Biochemist: The target is thioredoxin, with this sequence: MSEQIKHISDASFEQDVVKSDKPVLLDFWAEWCGPCKMIAPILDEVAKDYGDKLQIAKINVDENQATPAKFGVRGIPTLILFKNGAVAAQKVGALSKSQLTAFLDSHL

The starting nanobody, numbered sequentially along its chain, is: QVQLVESGGGLVQAGGSLRLSCAASGSILSDYDMGWYRQAPGKQRELVAAILSSGSTHYADSVKGRFTLSRDNAKNTVYLQMNSLKPEDTAVYYCNVRLDKKYWGQGTQVTVSS

Structural biologist: All the structures and effects on binding here are computed predictions, not measurements.

Biochemist: What does the binder mutation L99F do?

Structural biologist: L99, in CDR3, rests against the target's V61, V73, R74 and G75. The mutant ranks about level with the starting design, which remains the baseline. Phenylalanine keeps those contacts and adds target I76, which binder L52 now reaches too. However, binder S56 leaves target P35, and binder R98 leaves target W32. The gains and losses may simply cancel.

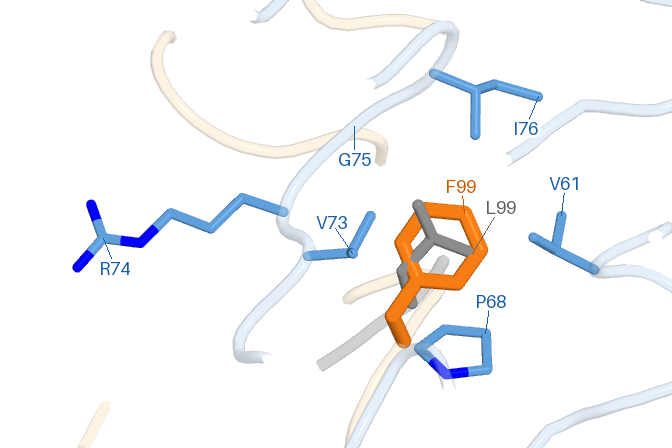
L99F near target V61, V73, R74, G75 and I76, with the old side chain in gray, the new one in orange and target residues in blue. These views use one predicted model apiece and draw its polar contacts as dashes; some don't hold up in repeat predictions, and the text doesn't count them.

Biochemist: What about Y32Q/R98K?

Structural biologist: Binder Y32, in CDR1, lies against target R74, while binder R98 leans on target W32 and forms a salt bridge with target D62. The pair ranks lower, with no reliable placement on the target. Losing both an aromatic ring and a flat guanidinium group may remove useful packing surface, but neither mutation can be blamed individually.

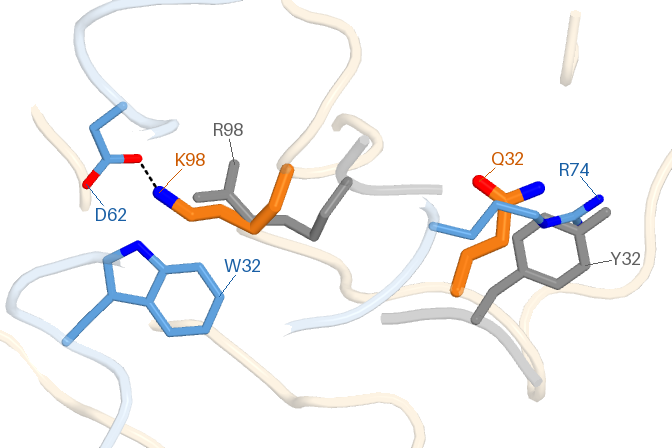
Y32Q/R98K with target W32, D62 and R74.

Biochemist: And A50S/H58R, in CDR2?

Structural biologist: Both original residues touch the target's W32. This mutant ranks far lower, and its binding mode is uncertain. A hydroxyl and a long, charged side chain may be poor neighbors for that indole ring, though their effects can't be separated.

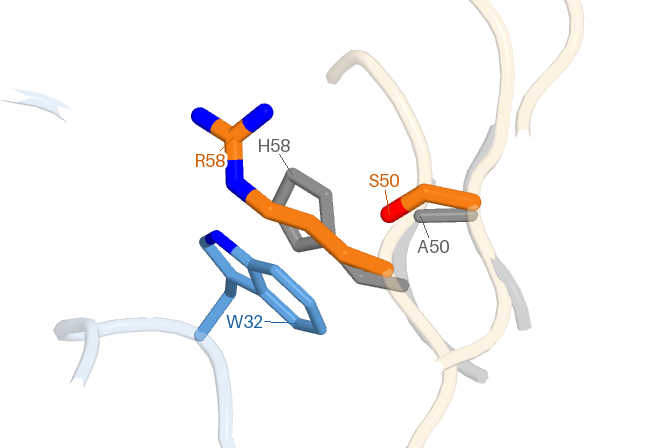
A50S/H58R laid onto the earlier design's pose, beside target W32.

Biochemist: How does L52V/S56Y fare?

Structural biologist: In CDR2, L52 contacts target W32 and P35, and S56 contacts P35. The mutant ranks higher and becomes the baseline. V52 keeps only the W32 contact, while Y56 spreads over target C33, G34 and P35, in thioredoxin's active-site motif. A broad ring plausibly covers this patch better than serine, although this comparison only credits the pair.

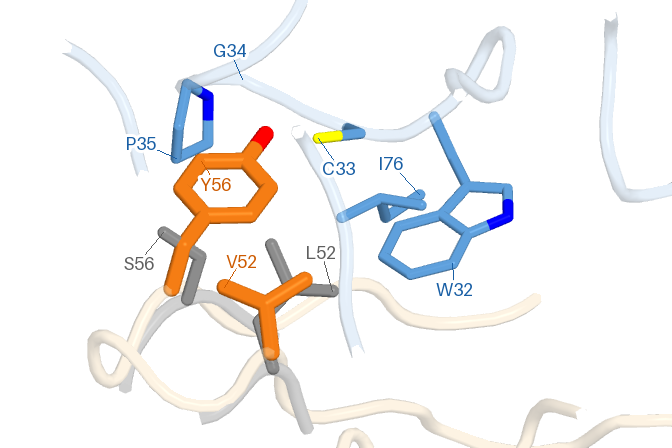
L52V/S56Y with target W32, C33, G34, P35 and I76.

Biochemist: From there, what happens with D31Q/Y32D in CDR1?

Structural biologist: In this baseline, binder D31 only grazes target R74, and binder Y32 lies against it. The result ranks lower. Q31 brushes target R74 and G75, and D32 both touches R74 and forms a salt bridge with it, while binder D100 loses contact with target A69. The new charge pair may not repay the loss of the ring, but the other mutation could also contribute.

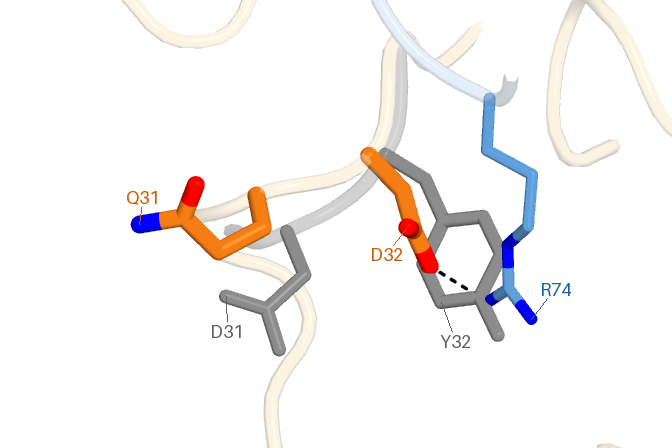
D31Q/Y32D beside target R74.

Biochemist: What about Y32R alone?

Structural biologist: That replaces the same tyrosine next to target R74, and it ranks lower than the baseline. The arginine still touches R74, but brings two positive charges close together, so repulsion is a likely cost. Every mutant that replaces this tyrosine has also lost the ring, which suggests that R74 favors an aromatic partner.

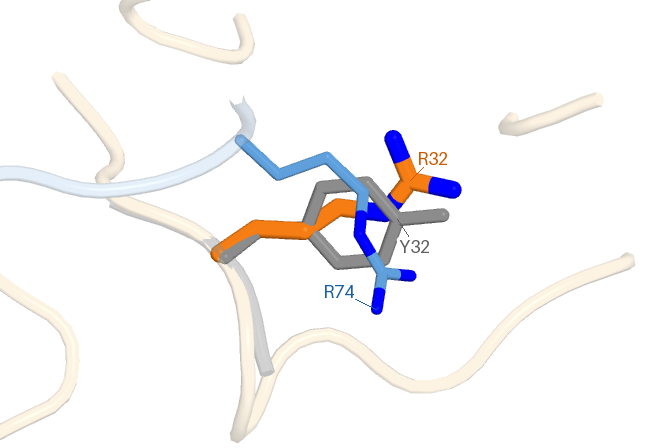
Y32R beside target R74.

Biochemist: Back in CDR3, what does R98Y do?

Structural biologist: Binder R98 has its contact with target W32 and its salt bridge to target D62. With tyrosine the design ranks higher, so Y98 is carried forward. It sits against W32 and hydrogen-bonds to both W32 and D62. Evidently a positive charge isn't required here, and a rigid ring tipped with a hydroxyl may serve both neighbors better than a flexible chain.

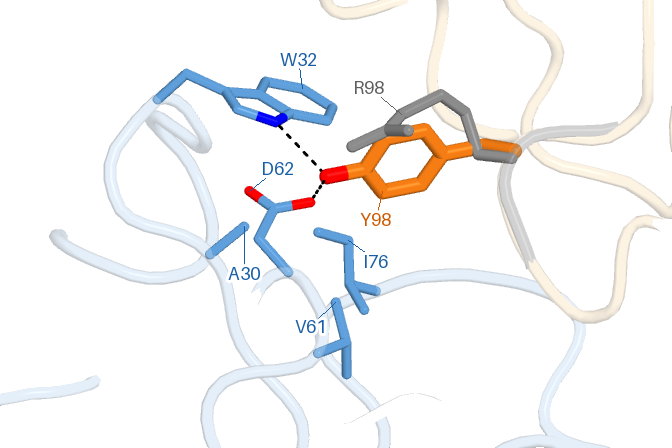
R98Y with target A30, W32, V61, D62 and I76.

Biochemist: And Y98W?

Structural biologist: This swaps out the tyrosine that touches target W32 and hydrogen-bonds to it and to D62. The mutant ranks far lower, and the prediction settles on no dependable complex. Being aromatic apparently isn't enough. Tryptophan is bulkier and lacks the hydroxyl, and either difference could spoil the fit.

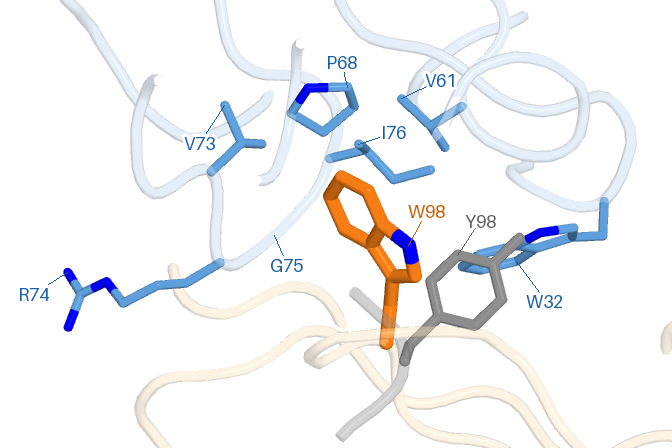
Y98W with target W32, V61, V73, R74, G75 and I76.

Biochemist: What comes of S53I?

Structural biologist: Binder S53, in CDR2, makes only a glancing contact with target V92. The mutant ranks far higher and is the new baseline. I53 settles against target G75. Glycine has no side chain to shield its backbone, so a branched hydrophobic group can approach closely and may bury surface that serine leaves open. That is a tentative explanation for so large an effect.

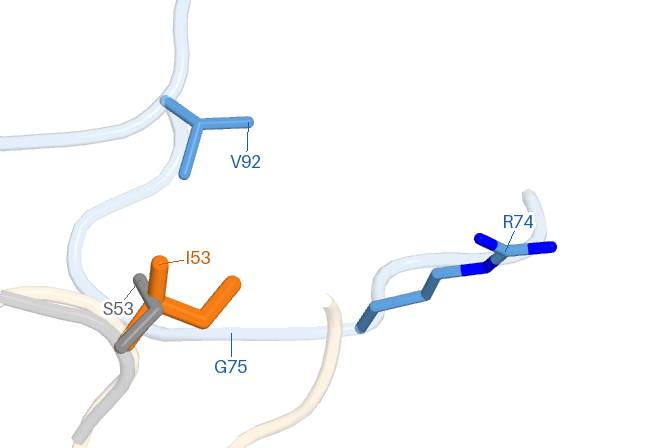
S53I with target R74, G75 and V92.

Biochemist: How about D33E/V52S?

Structural biologist: Binder D33, in CDR1, makes a backbone-to-backbone hydrogen bond with target R74, touches G75 and hydrogen-bonds to the backbone of I76. Binder V52 rests on target W32. Changed together, they rank far lower, leaving no trustworthy pose. A longer acid could misplace a hydrogen bond, and serine could weaken a hydrophobic contact, but this mutant can't tell us which matters.

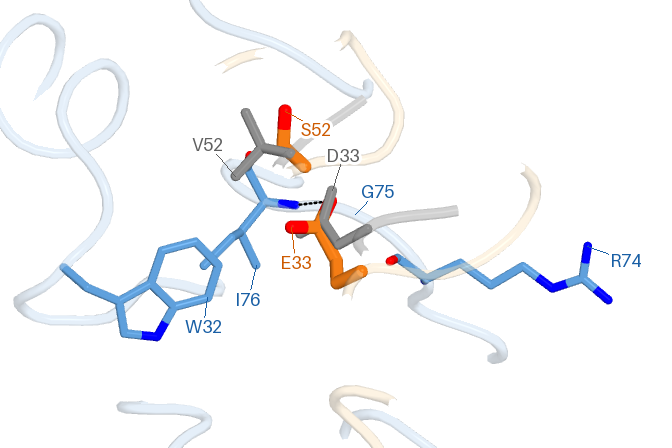
D33E/V52S with target W32, R74, G75 and I76.

Biochemist: Then what does V52A do by itself?

Structural biologist: It trims the valine that contacts target W32, and the design ranks far lower. The nanobody is modelled in a different orientation, with A52 against target A94. Since leucine and valine both support the original arrangement, this position probably needs more hydrophobic bulk than a methyl group offers.

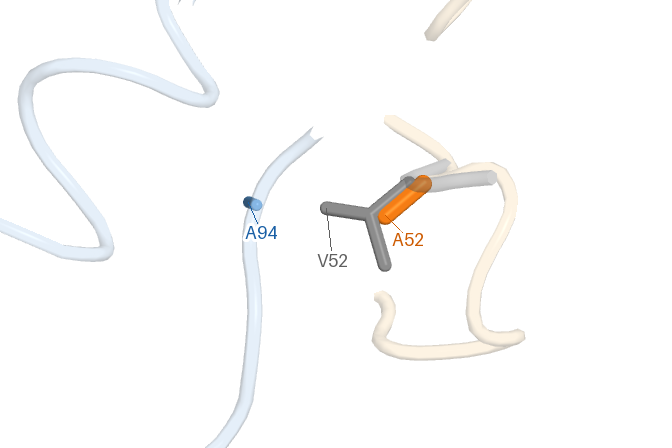
V52A near target A94, with the old binder laid onto the new pose.

Biochemist: And D33I?

Structural biologist: Here the mutation removes the aspartate that sits along target R74 and G75 and bonds to the I76 backbone. It ranks far lower. Isoleucine keeps the main-chain hydrogen bond with R74 and touches R74, G75 and I76, but the bond to I76 is gone, and binder L99 loses target G75. Nonpolar contact seems unable to replace a polar group matched to the target's backbone.

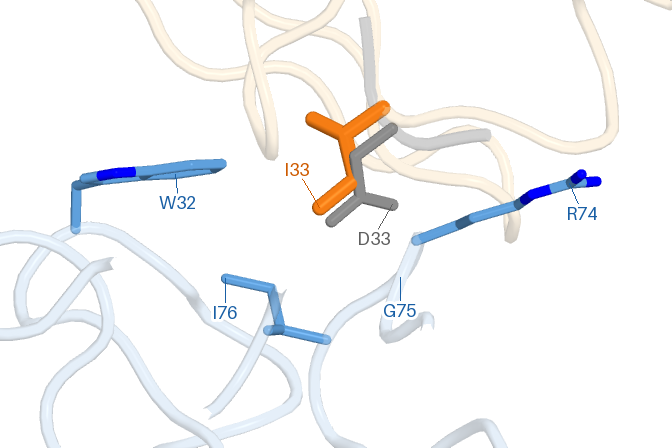
D33I with target W32, R74, G75 and I76.

Biochemist: What is the effect of D31Q alone?

Structural biologist: In the current baseline, binder D31 forms a salt bridge with target R74. The ranking is essentially unchanged, and the baseline keeps its aspartate. Q31 hydrogen-bonds to R74 instead, so a neutral polar partner appears sufficient. That points toward Y32D as the cost in D31Q/Y32D, although the background has changed since.

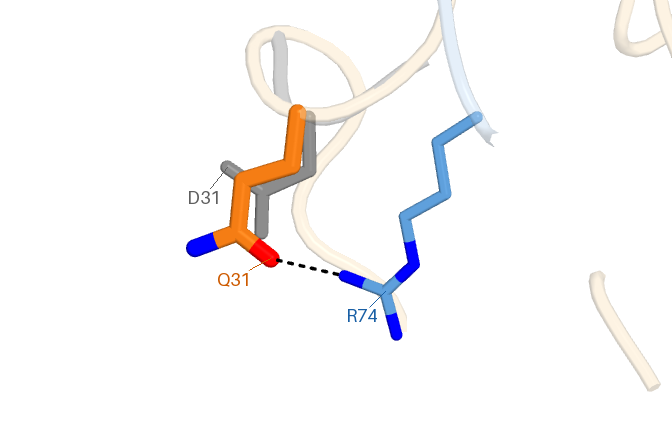
D31Q beside target R74.

Biochemist: What about S54T, in CDR2?

Structural biologist: Binder S54 just skims target P35. The threonine mutant ranks lower, and T54 has no consistent contact with the target. So marginal a contact doesn't really explain the drop, though the added branch might disturb the loop's shape.

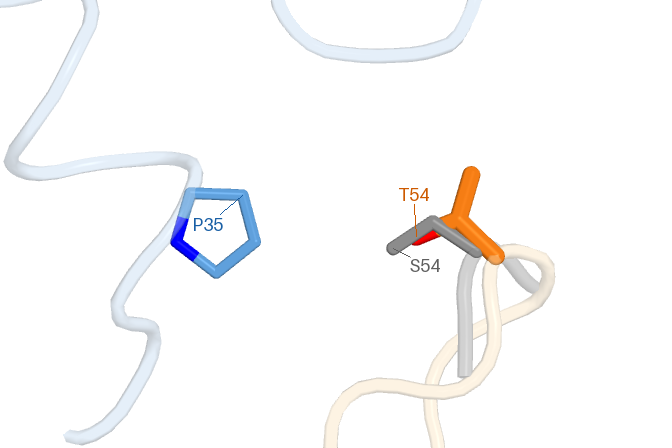
S54T near target P35.

Biochemist: How does Y56V compare?

Structural biologist: By this stage, binder Y56 covers target W32, C33, G34 and P35 and hydrogen-bonds to the W32 backbone. Valine ranks lower. It touches only P35, which suggests that hydrophobic character can't make up for tyrosine's reach and hydroxyl.

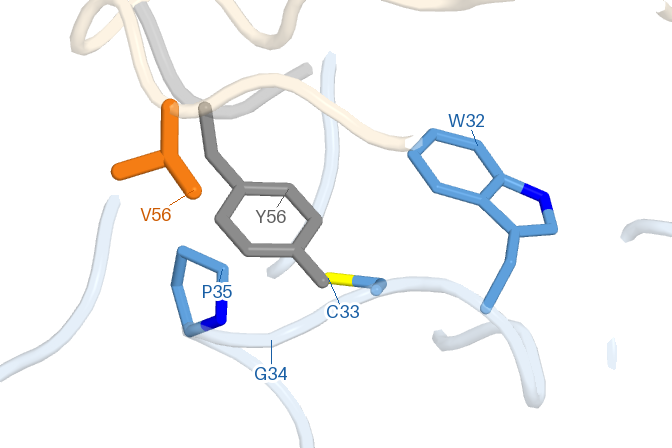
Y56V with target W32, C33, G34 and P35.

Biochemist: And Y56S, which restores the starting residue?

Structural biologist: It gives up the same ring lying across target W32 to P35, and it too ranks lower. Serine contacts only P35, its hydroxyl presumably too close to the binder's main chain to reach the W32 backbone. With V52 held constant, this shows that tyrosine contributes in its own right, at least in this background.

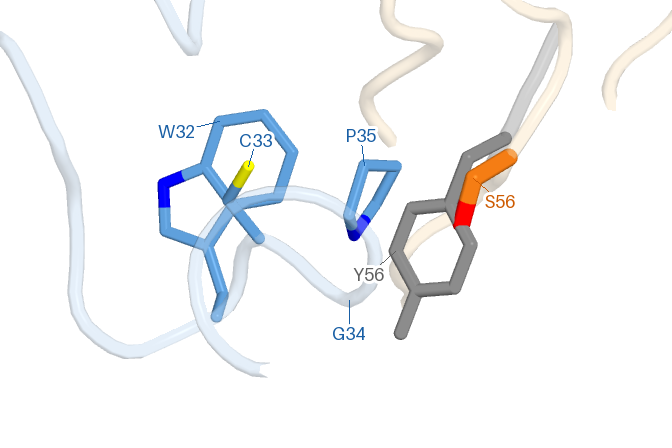
Y56S with target W32, C33, G34 and P35.

Biochemist: What happens with D33E as a single mutation?

Structural biologist: The binder's aspartate, which bonds to the target backbone at R74 and I76 and touches G75, grows by one methylene and keeps its charge. The mutant ranks far lower, with no convincing docked arrangement. This mutation alone could therefore account for the D33E/V52S result. Taken with D33I, it implies that the site needs both a polar group and the proper length.

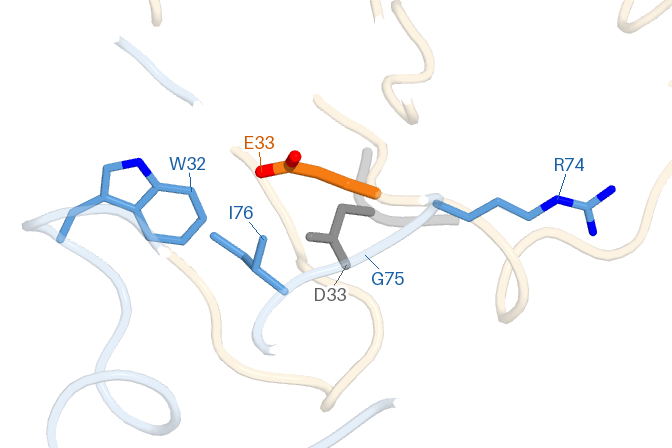
D33E laid onto the earlier design's pose, with target W32, R74, G75 and I76.

Biochemist: And Y56K?

Structural biologist: Again the starting point is the tyrosine spanning target W32 to P35 and bonded to the W32 backbone. Lysine ranks far lower and retains only the P35 contact. Like valine and serine, it fails to reproduce the ring's coverage, and placing a charge beside this largely nonpolar patch may add a further penalty.

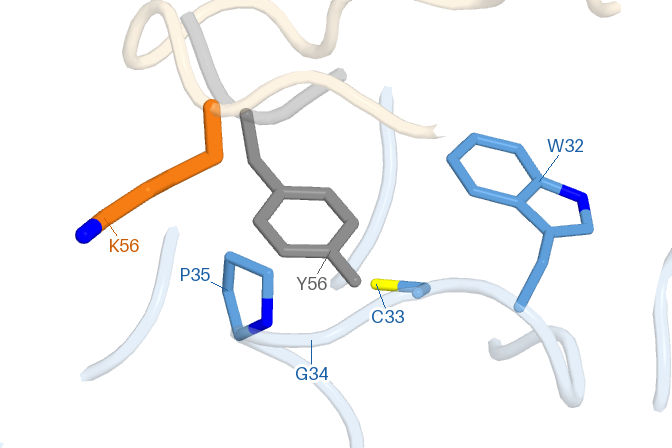
Y56K with target W32, C33, G34 and P35.

Biochemist: Which design comes out best overall?

Structural biologist: The one carrying L52V/S53I/S56Y/R98Y. It ranks far higher than the start, and its interface is predicted with confidence. Its sequence is: QVQLVESGGGLVQAGGSLRLSCAASGSILSDYDMGWYRQAPGKQRELVAAIVISGYTHYADSVKGRFTLSRDNAKNTVYLQMNSLKPEDTAVYYCNVYLDKKYWGQGTQVTVSS

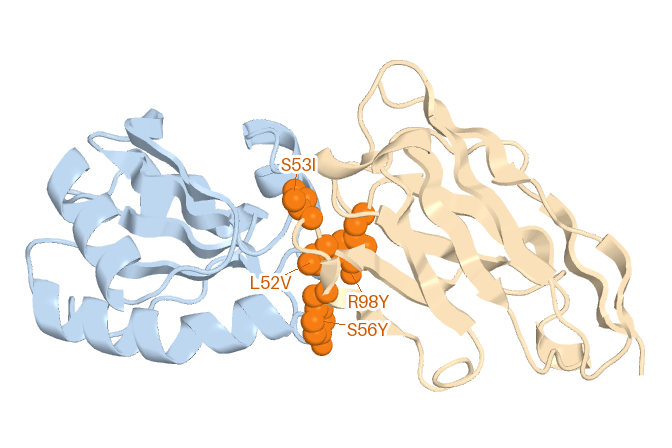
The whole final complex, with the target in pale blue, the binder in pale orange and side chains that differ from the start as orange spheres.

Biochemist: So what does this target want from a binder?

Structural biologist: The predictions favor a binder that surrounds the target's W32 and follows its backbone from R74 to I76. Around W32, binder A50, V52, H58, Y56 and Y98 supply the contacts. Position 52 does well with a medium-sized hydrophobic residue. Tyrosine is preferred at 56, where it extends over to target P35, and at 98, where it also hydrogen-bonds to target D62.

Along the other stretch, the predictions favor aspartate at binder position 33 for the target backbone, isoleucine at 53 against target G75, and tyrosine at 32, which in the final model both touches and hydrogen-bonds to target R74. There is some latitude at binder position 31, which accepts aspartate or glutamine, and at 99, where leucine and phenylalanine rank alike in the starting design.

They disfavor lengthening binder D33 or making it nonpolar, shrinking V52 to alanine, putting tryptophan at 98 or threonine at 54, and combining A50S with H58R. Positive charges at binder positions 32 and 56 are also best avoided. Overall, close-fitting rings, hydrophobic contacts and well-placed hydrogen bonds appear to matter more for predicted binding than salt bridges do.